# Side-chain edits in a nanobody designed against histone-like protein p6

The site posed a problem of fit: a binder had to cover exposed β-strands carrying methionines and valines while accommodating the glutamines among them and a glutamate on a neighbouring helix. The target was histone-like protein p6 from Picovirinae, possibly a single domain of it, and the binder was a 124-residue nanobody. All structures were predicted, and every binding outcome was computed from their interfaces rather than measured.

Target sequence: MRKMMQREVTYTTAQLARMKMEDGQVTAEVLEPVTLIGNLSVEQAQREINKRPEFKENPAQVVGVEPNTQLYELPLDVFLEHATVKERPAAKEEVAEVQA

Starting binder: QVQLVESGGGLVQAGGSLRLSCAASRRNGNILETAWFRQAPGKEREFVAKIIGFNGSTTYGDSVKGRFTISRDNAEYLVYLQMDSLKPEDTAVYYCAAQIVTYKGGRLTFNDYWGQGTQVTVSS

This is the structural model for those sequences.
Amino acid sequence: MRKMMQREVTYTTAQLARMKMEDGQVTAEVLEPVTLIGNLSVEQAQREINKRPEFKENPAQVVGVEPNTQLYELPLDVFLEHATVKERPAAKEEVAEVQA
Amino acid sequence: QVQLVESGGGLVQAGGSLRLSCAASRRNGNILETAWFRQAPGKEREFVAKIIGFNGSTTYGDSVKGRFTISRDNAEYLVYLQMDSLKPEDTAVYYCAAQIVTYKGGRLTFNDYWGQGTQVTVSS
């Protein structure tokens, strides 16, 4: 029986708008959404968006977030073929591994 | 559901200072603007100050201009009202209000939220 590795990955779809002051009134343009890694609040998503080069000079506002979690599975031997060993981080919990 | 919570009210002598805070919890959108209003007994609610979320632009009521300062932290979820040179006429319940924009159902939706208020009392 081939061993399988499973991994949950959480994404957050950040809904974006650009707001401007025109003639004393705020106007808003809906922009293409951006996918971010993790389960992010509006505030966390806004910080990530602010780091993006395309938004530094033309800021966009996060007006909503939609998290989604996807379970991925691949054979363990395929994972090991492509994986990179990283140095041990301080004081982290181990990730549970599920075998099929 | 968004909740606005004011804090920092109290009793202070004339000439003194207070700083009010407004925290927005459980936000589901972007704060377009945050404002402070006040209401003294027997009087109509009065605009005090506002700050625009996306650009930080501020506006003040004439009665507080030069004495009060509205500001926000870098995360845009805390708004402050610094009140200096307080007068007995500043005695009121102070309310935080916010307009929040949310993308839902393929369109932008704008909603107004109000806090429950915090009492400020300035003694002679």

Residues were numbered sequentially along each chain, without an antibody numbering scheme. All edits were to the binder, and each round was compared with the parent sequence, the best design up to that point.

## Round 1

Bearing p.Arg27Glu/p.Tyr103Arg/p.Leu108Asn, the binder was predicted to bind far less strongly, and no reliable pose emerged. Binder Arg27 (CDR1) had formed a salt bridge with target Glu43, which a glutamate would probably repel. In CDR3, Tyr103 had packed against target Gln15, Val30 and Val63, and Leu108 against target Val30, so polar replacements plausibly suited these valines poorly. The starting binder remained the parent sequence.

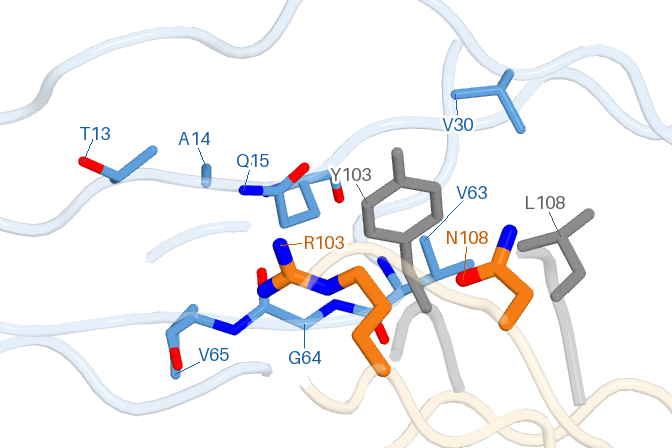
The p.Tyr103Arg/p.Leu108Asn edits near target Gln15, Val30 and Val63, with the variant laid onto the earlier pose, old side chains gray, new ones orange and target residues blue. Dashes in these pictures mark polar contacts in a single prediction; the discussion ignores those that don't recur across predictions.

## Round 2

Once p.Asn30Tyr/p.Thr102Pro was in the sequence, predicted affinity was much lower, and the edits were dropped. Binder Asn30 had lain against target Gln61 and Val63 and hydrogen-bonded to the backbone of Val62; binder Thr102 had only grazed target Val63. The variant could not be placed confidently. Tyrosine may have crowded the strand, or proline distorted CDR3.

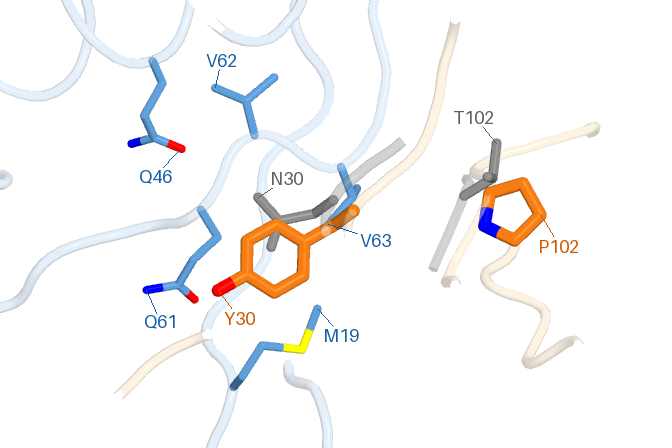
The p.Asn30Tyr/p.Thr102Pro edits near target Gln61, Val62 and Val63.

## Round 3

Swapped into the parent sequence, p.Gly29Tyr/p.Asn55Leu impaired predicted binding and was discarded. Binder Gly29 (CDR1) had brushed target Val42, Val62 and Val63, and Asn55 (CDR2) had brushed target Met21. No dependable pose resulted. Despite its light contacts, glycine may have been needed for its small size or backbone freedom.

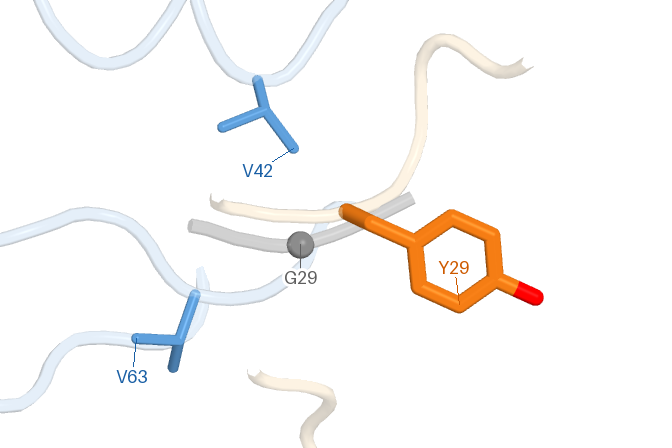
The p.Gly29Tyr edit beside target Val42 and Val63.

## Round 4

With p.Asn30Thr/p.Val101Tyr, the binder was expected to bind far less strongly, and the parent sequence stood. The edits replaced the asparagine bonded to the target Val62 backbone and the CDR3 valine resting on target Met19. Branching at 30 or a ring at 101 might have obstructed close approach, but there was no trustworthy pose to show this.

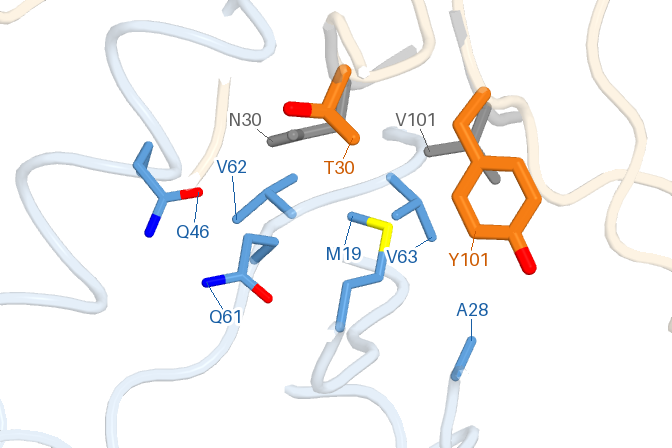
The p.Asn30Thr/p.Val101Tyr edits near target Met19, Gln61, Val62 and Val63.

## Round 5

Once p.Asn30Ala/p.Leu32Ala/p.Tyr103Leu was introduced, predicted affinity was much higher, and the variant became the parent sequence. Binder Ala30 still met target Gln61 and bonded to Val62 backbone to backbone, while binder Ala32 still reached target Val26. Leu103 retained the tyrosine's contacts, including a main-chain hydrogen bond with target Val63.

Elsewhere, binder Ile52 gained target Val26 and Leu108 gained target Ala28, although Phe54 lost target Val26 and Gln61. Three smaller side chains may have let the loops settle better on the strands, but their contributions were not separated.

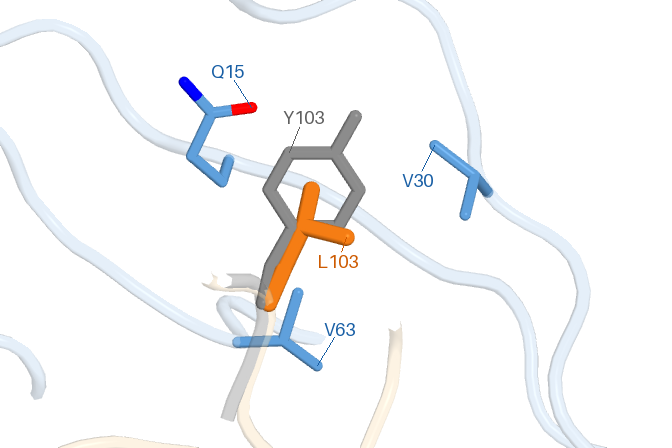
The p.Tyr103Leu edit against target Gln15, Val30 and Val63.

## Round 6

Placed in the parent sequence, p.Ile52Glu/p.Val101Phe/p.Thr102Asn severely impaired modelled binding and was rejected. Binder Glu52 lost the isoleucine's packing on target Val26 and merely skimmed Met21. Binder Phe101 kept target Met19 but lost Val63, which binder residue 102 still touched only lightly. The loss of two nonpolar contacts was a plausible cause.

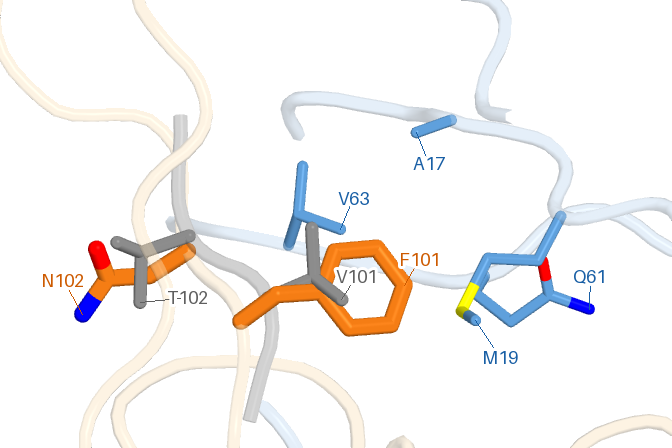
The p.Val101Phe/p.Thr102Asn edits near target Met19 and Val63.

## Round 7

Bearing p.Val101Leu/p.Leu103Gln, the binder was predicted to bind with about the same strength, and the parent sequence was kept. Binder Leu101 covered target Met19 and Val63 as valine had. Binder Gln103 lost target Val30 but kept the main-chain bond and added a hydrogen bond to target Gln15, while Phe54 regained target Val26. These gains may have offset the loss.

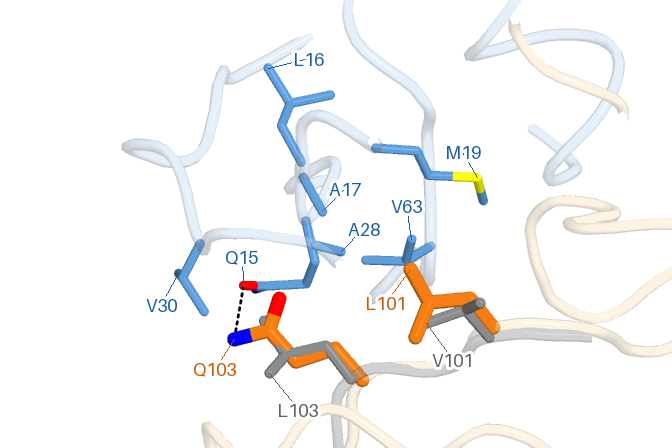
The p.Val101Leu/p.Leu103Gln edits among target Gln15, Met19, Val30 and Val63.

## Round 8

Once p.Phe54Tyr/p.Leu108Val was present, computed affinity was lower, and neither edit was retained. Binder Tyr54 (CDR2) stayed on target Met19 and Lys20 but exchanged packing on Met21 for a hydrogen bond to its backbone. The shorter binder Val108 scarcely reached target Ala28 and Val30, which leucine had covered. The new bond apparently did not repay the lost packing.

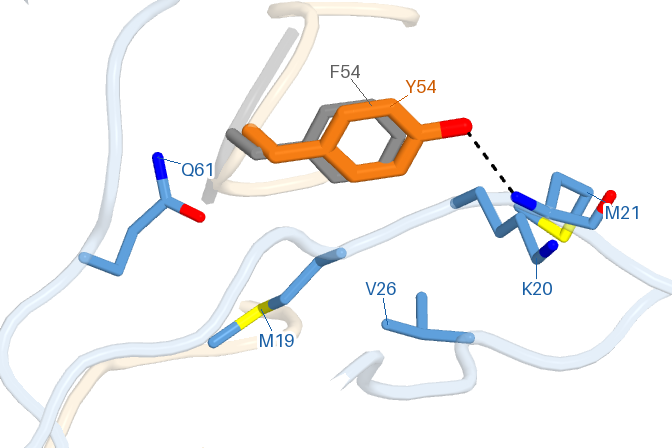
The p.Phe54Tyr edit beside target Met19, Lys20 and Met21.

## Round 9

Swapped into the parent sequence, p.Gly29Pro/p.Ile31Ser greatly weakened predicted binding, left the pose unresolved and was dropped. Binder Gly29 had only light contacts, and Ile31 had just grazed target Met19, so lost contacts explained little. Proline's rigidity or the removal of isoleucine may have reshaped CDR1.

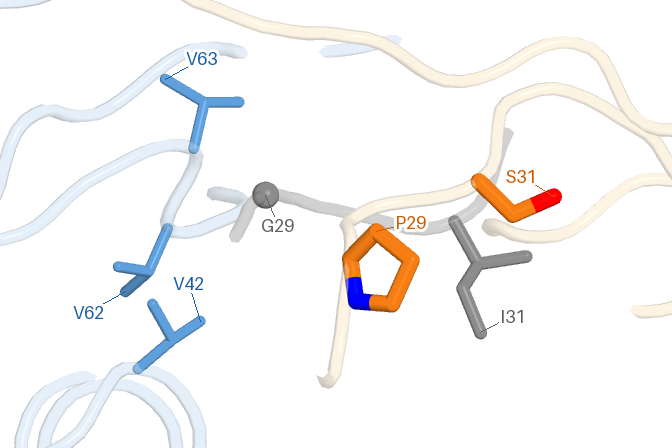
The p.Gly29Pro/p.Ile31Ser edits near target Val42, Val62 and Val63.

## Round 10

Carrying p.Phe54Gln/p.Thr102Ile/p.Leu103Ser, the binder was predicted to bind far less strongly and was set aside. Binder Gln54 lost target Met21, and Ser103 lost target Val30 while keeping its main-chain bond. Binder Ile102 still only brushed target Val63, although Leu108 now packed there. Two polar replacements probably left nonpolar surface poorly covered.

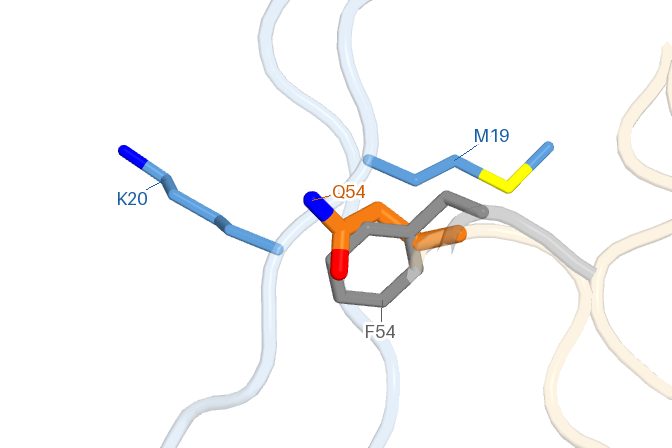
The p.Phe54Gln edit near target Met19 and Lys20, with the old binder laid onto the new pose.

## Round 11

Once p.Thr109Ile/p.Phe110Trp was in CDR3, predicted affinity was higher, and this variant became the parent sequence. Binder Trp110 extended the phenylalanine's contacts with target Val26 and Thr27 to Ala28, and Phe54 again packed on target Val26. Binder residue 109 made no persistent contact in either form. The broader indole ring was thus the likelier contributor, though it was not tested alone.

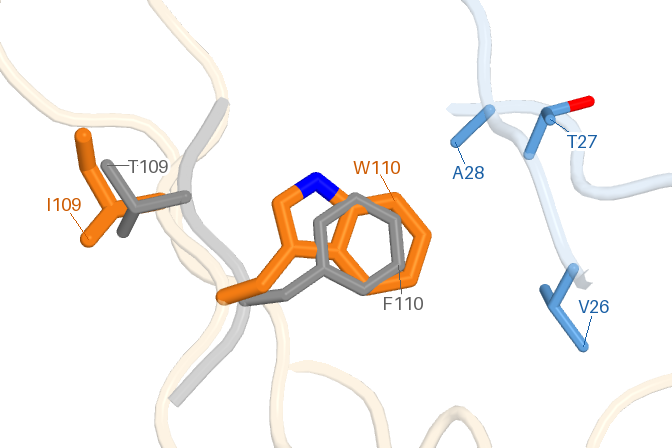
The p.Thr109Ile/p.Phe110Trp edits near target Val26, Thr27 and Ala28.

## Round 12

Introduced into the parent sequence, p.Ala30Asn/p.Ala32Leu/p.Trp110Phe sharply impaired predicted binding, and these reversions were discarded. Binder Asn30 added target Met19 and still bonded to the Val62 backbone. Binder Leu32 pressed on target Val26, which alanine now only brushed, but Ile52 lost that contact and Phe110 made no lasting one. Bulk in CDR1 may have displaced the other loops.

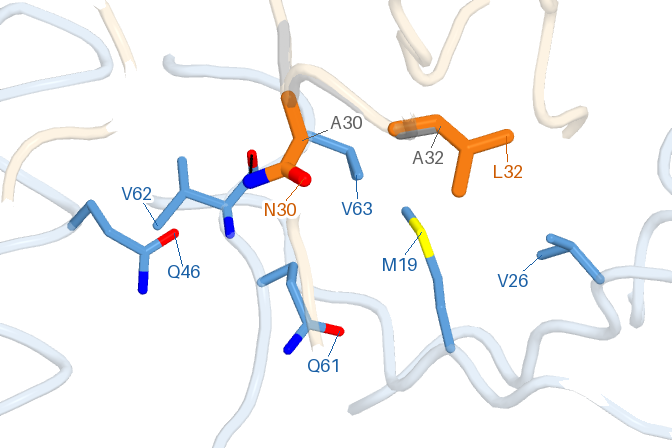
The p.Ala30Asn/p.Ala32Leu edits near target Met19, Val26, Gln61 and Val62, with the old binder laid onto the new pose.

## Round 13

Bearing p.Gly29Ile/p.Asn55Leu, the binder was expected to bind far less strongly, had no credible pose and was not kept. As in round 3, a bulky residue replaced the glycine beside target Val42, Val62 and Val63. Both rounds also placed leucine at binder position 55, near target Met21, so either position could have been responsible.

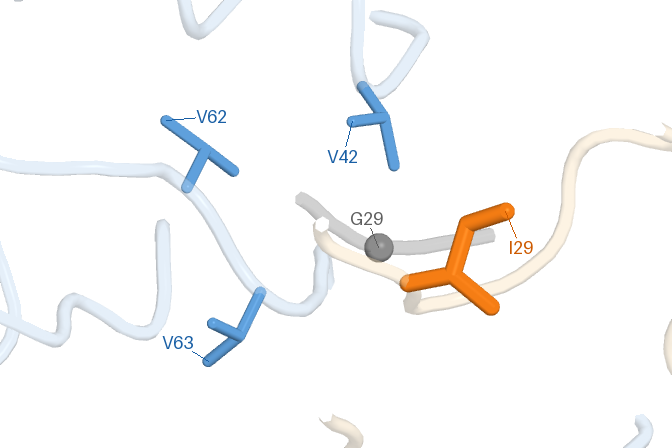
The p.Gly29Ile edit beside target Val42, Val62 and Val63.

## Round 14

Once p.Ala32Phe/p.Ile52Leu/p.Trp110Phe was in place, modelled affinity was lower, and the parent sequence stood. Binder Phe32 packed on target Met19 and Val26, but Leu52 left Val26 and only skimmed target Met21. Binder Phe110 again lacked steady contact, and Leu108 exchanged target Ala28 for Val63. Added packing at 32 seemed unable to replace these losses.

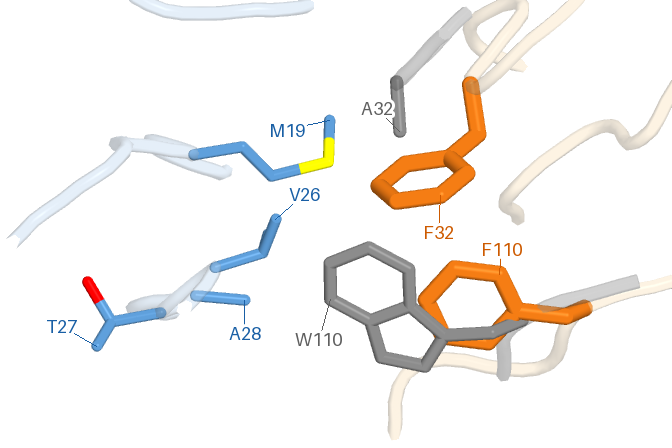
The p.Ala32Phe/p.Trp110Phe edits near target Met19, Val26, Thr27 and Ala28.

## Round 15

Swapped into the parent sequence, p.Ala30Tyr/p.Ala32Leu/p.Leu103Tyr impaired computed binding and was dropped. Binder Tyr30 packed on target Met19 and Gln61 but lost the bond to Val62, whereas Tyr103 matched the leucine's contacts. Binder Leu32 met target Val26 as Ile52 and Trp110 lost it, and Leu108 moved from target Ala28 to Val63. This again suggested crowding by CDR1.

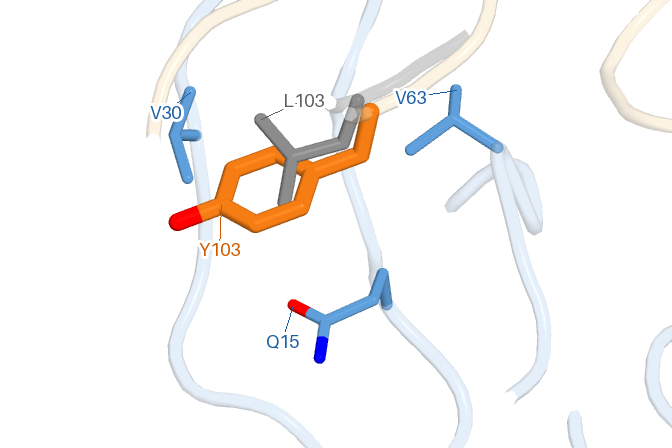
The p.Leu103Tyr edit against target Gln15, Val30 and Val63.

## Round 16

With p.Arg27Ile/p.Ala32Leu/p.Phe54Asp, the binder was predicted to bind far less strongly and was rejected without a convincing pose. The edits removed the arginine lying against target Glu43, enlarged binder residue 32 and replaced the ring spanning target Met19, Lys20, Met21 and Val26. A short, charged aspartate probably suited that largely nonpolar patch poorly.

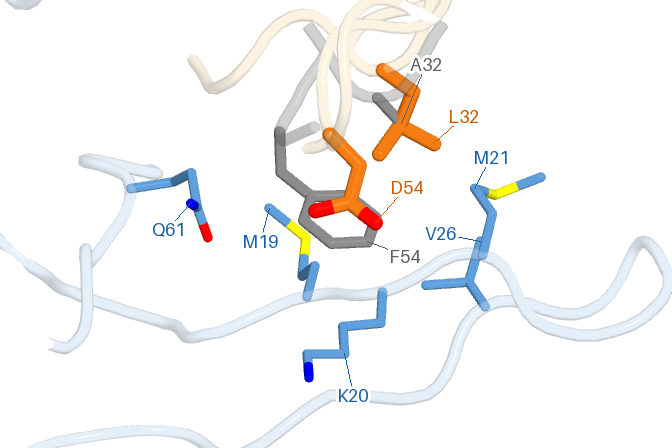
The p.Ala32Leu/p.Phe54Asp edits near target Met19, Lys20, Met21 and Val26.

## Round 17

Once p.Val101Phe/p.Leu108Trp was in the sequence, predicted affinity was much lower, and the pair was discarded. Binder Phe101 again lost target Val63. Binder Trp108 kept target Val30 and reached Ala17 and Val63 but left Ala28. Meanwhile, binder Leu103 lost target Val30, and Trp110 lost target Thr27 and Ala28. The two rings appeared to disrupt their neighbours' packing.

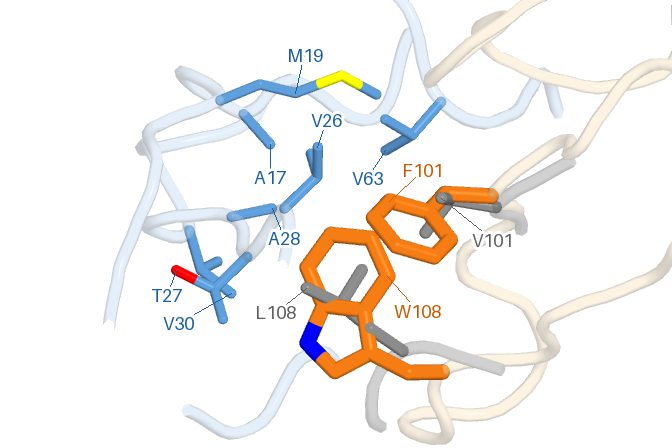
The p.Val101Phe/p.Leu108Trp edits among target Ala17, Met19, Ala28, Val30 and Val63.

## Round 18

Placed in the parent sequence, p.Ala30Val/p.Phe54Val/p.Leu103Ala greatly impaired predicted binding and was not retained. No pose was well supported. The edits added branching beside the main-chain bond to target Val62 and shortened the side chains covering target Met21 and Val30. Hydrophobicity without the matching shape was apparently insufficient.

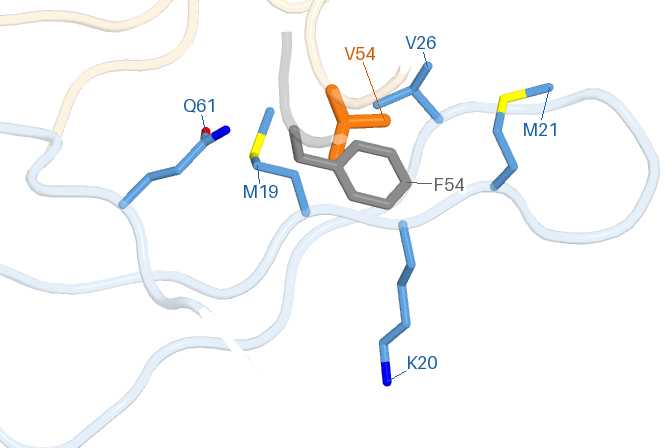
The p.Phe54Val edit near target Met19, Lys20, Met21 and Val26.

## Round 19

Bearing p.Asn28Tyr/p.Thr102Met/p.Leu108Ser, the binder was predicted to bind far less strongly, could not be positioned reliably and was dropped. Binder Asn28 had lightly touched target Val42, Val63 and Gly64, and Thr102 had grazed Val63. Serine at 108 probably could not replace leucine's packing on target Ala28 and Val30, though the two enlargements may also have interfered.

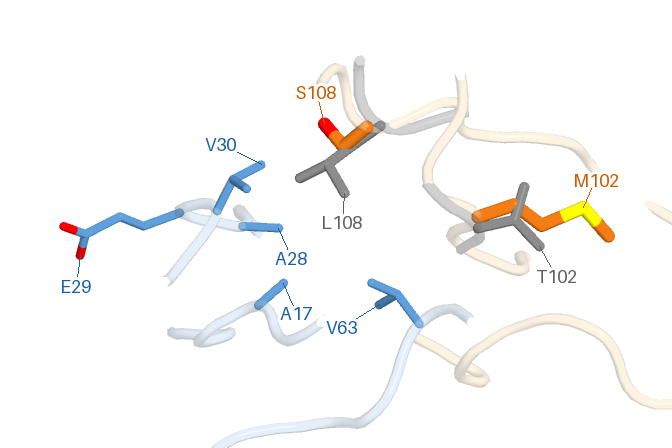
The p.Thr102Met/p.Leu108Ser edits near target Ala28, Val30 and Val63.

## Final design and preferences of the site

The best design, from round 11, carried p.Asn30Ala/p.Leu32Ala/p.Tyr103Leu/p.Thr109Ile/p.Phe110Trp. It was predicted to bind far more strongly than the starting binder, with a moderately confident interface.

Final binder: QVQLVESGGGLVQAGGSLRLSCAASRRNGAIAETAWFRQAPGKEREFVAKIIGFNGSTTYGDSVKGRFTISRDNAEYLVYLQMDSLKPEDTAVYYCAAQIVTLKGGRLIWNDYWGQGTQVTVSS

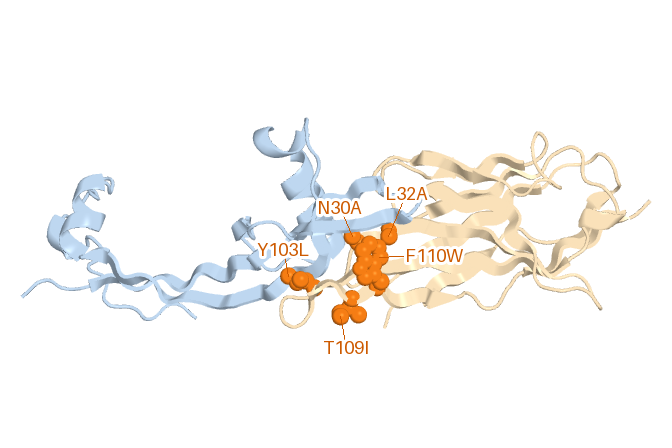
The whole final complex, with the target pale blue, the binder pale orange and side chains differing from the start shown as orange spheres.

Because edits always came in groups, preferences at single positions remained inferences. The predictions favored main-chain hydrogen bonds from binder residues 30 and 103 to target Val62 and Val63, with a compact CDR1 containing Gly29, Ala30 and Ala32. Binder Arg27 remained against target Glu43.

Around these bonds, they favored fitted nonpolar side chains on the binder: Ile52 on target Val26, Phe54 across target Met19 to Met21, valine or leucine at 101 on target Met19 and Val63, Leu108 on target Ala28 and Val30, and Trp110 along target Val26 to Ala28. Binder position 103 suited leucine, although glutamine bonded to target Gln15 was tolerated alongside Leu101.

The predictions disfavored variants that enlarged binder residues 29, 30 or 32, put aromatic rings at 101, lost the aliphatic reach of Leu108, or placed polar or charged groups at 52 or 54.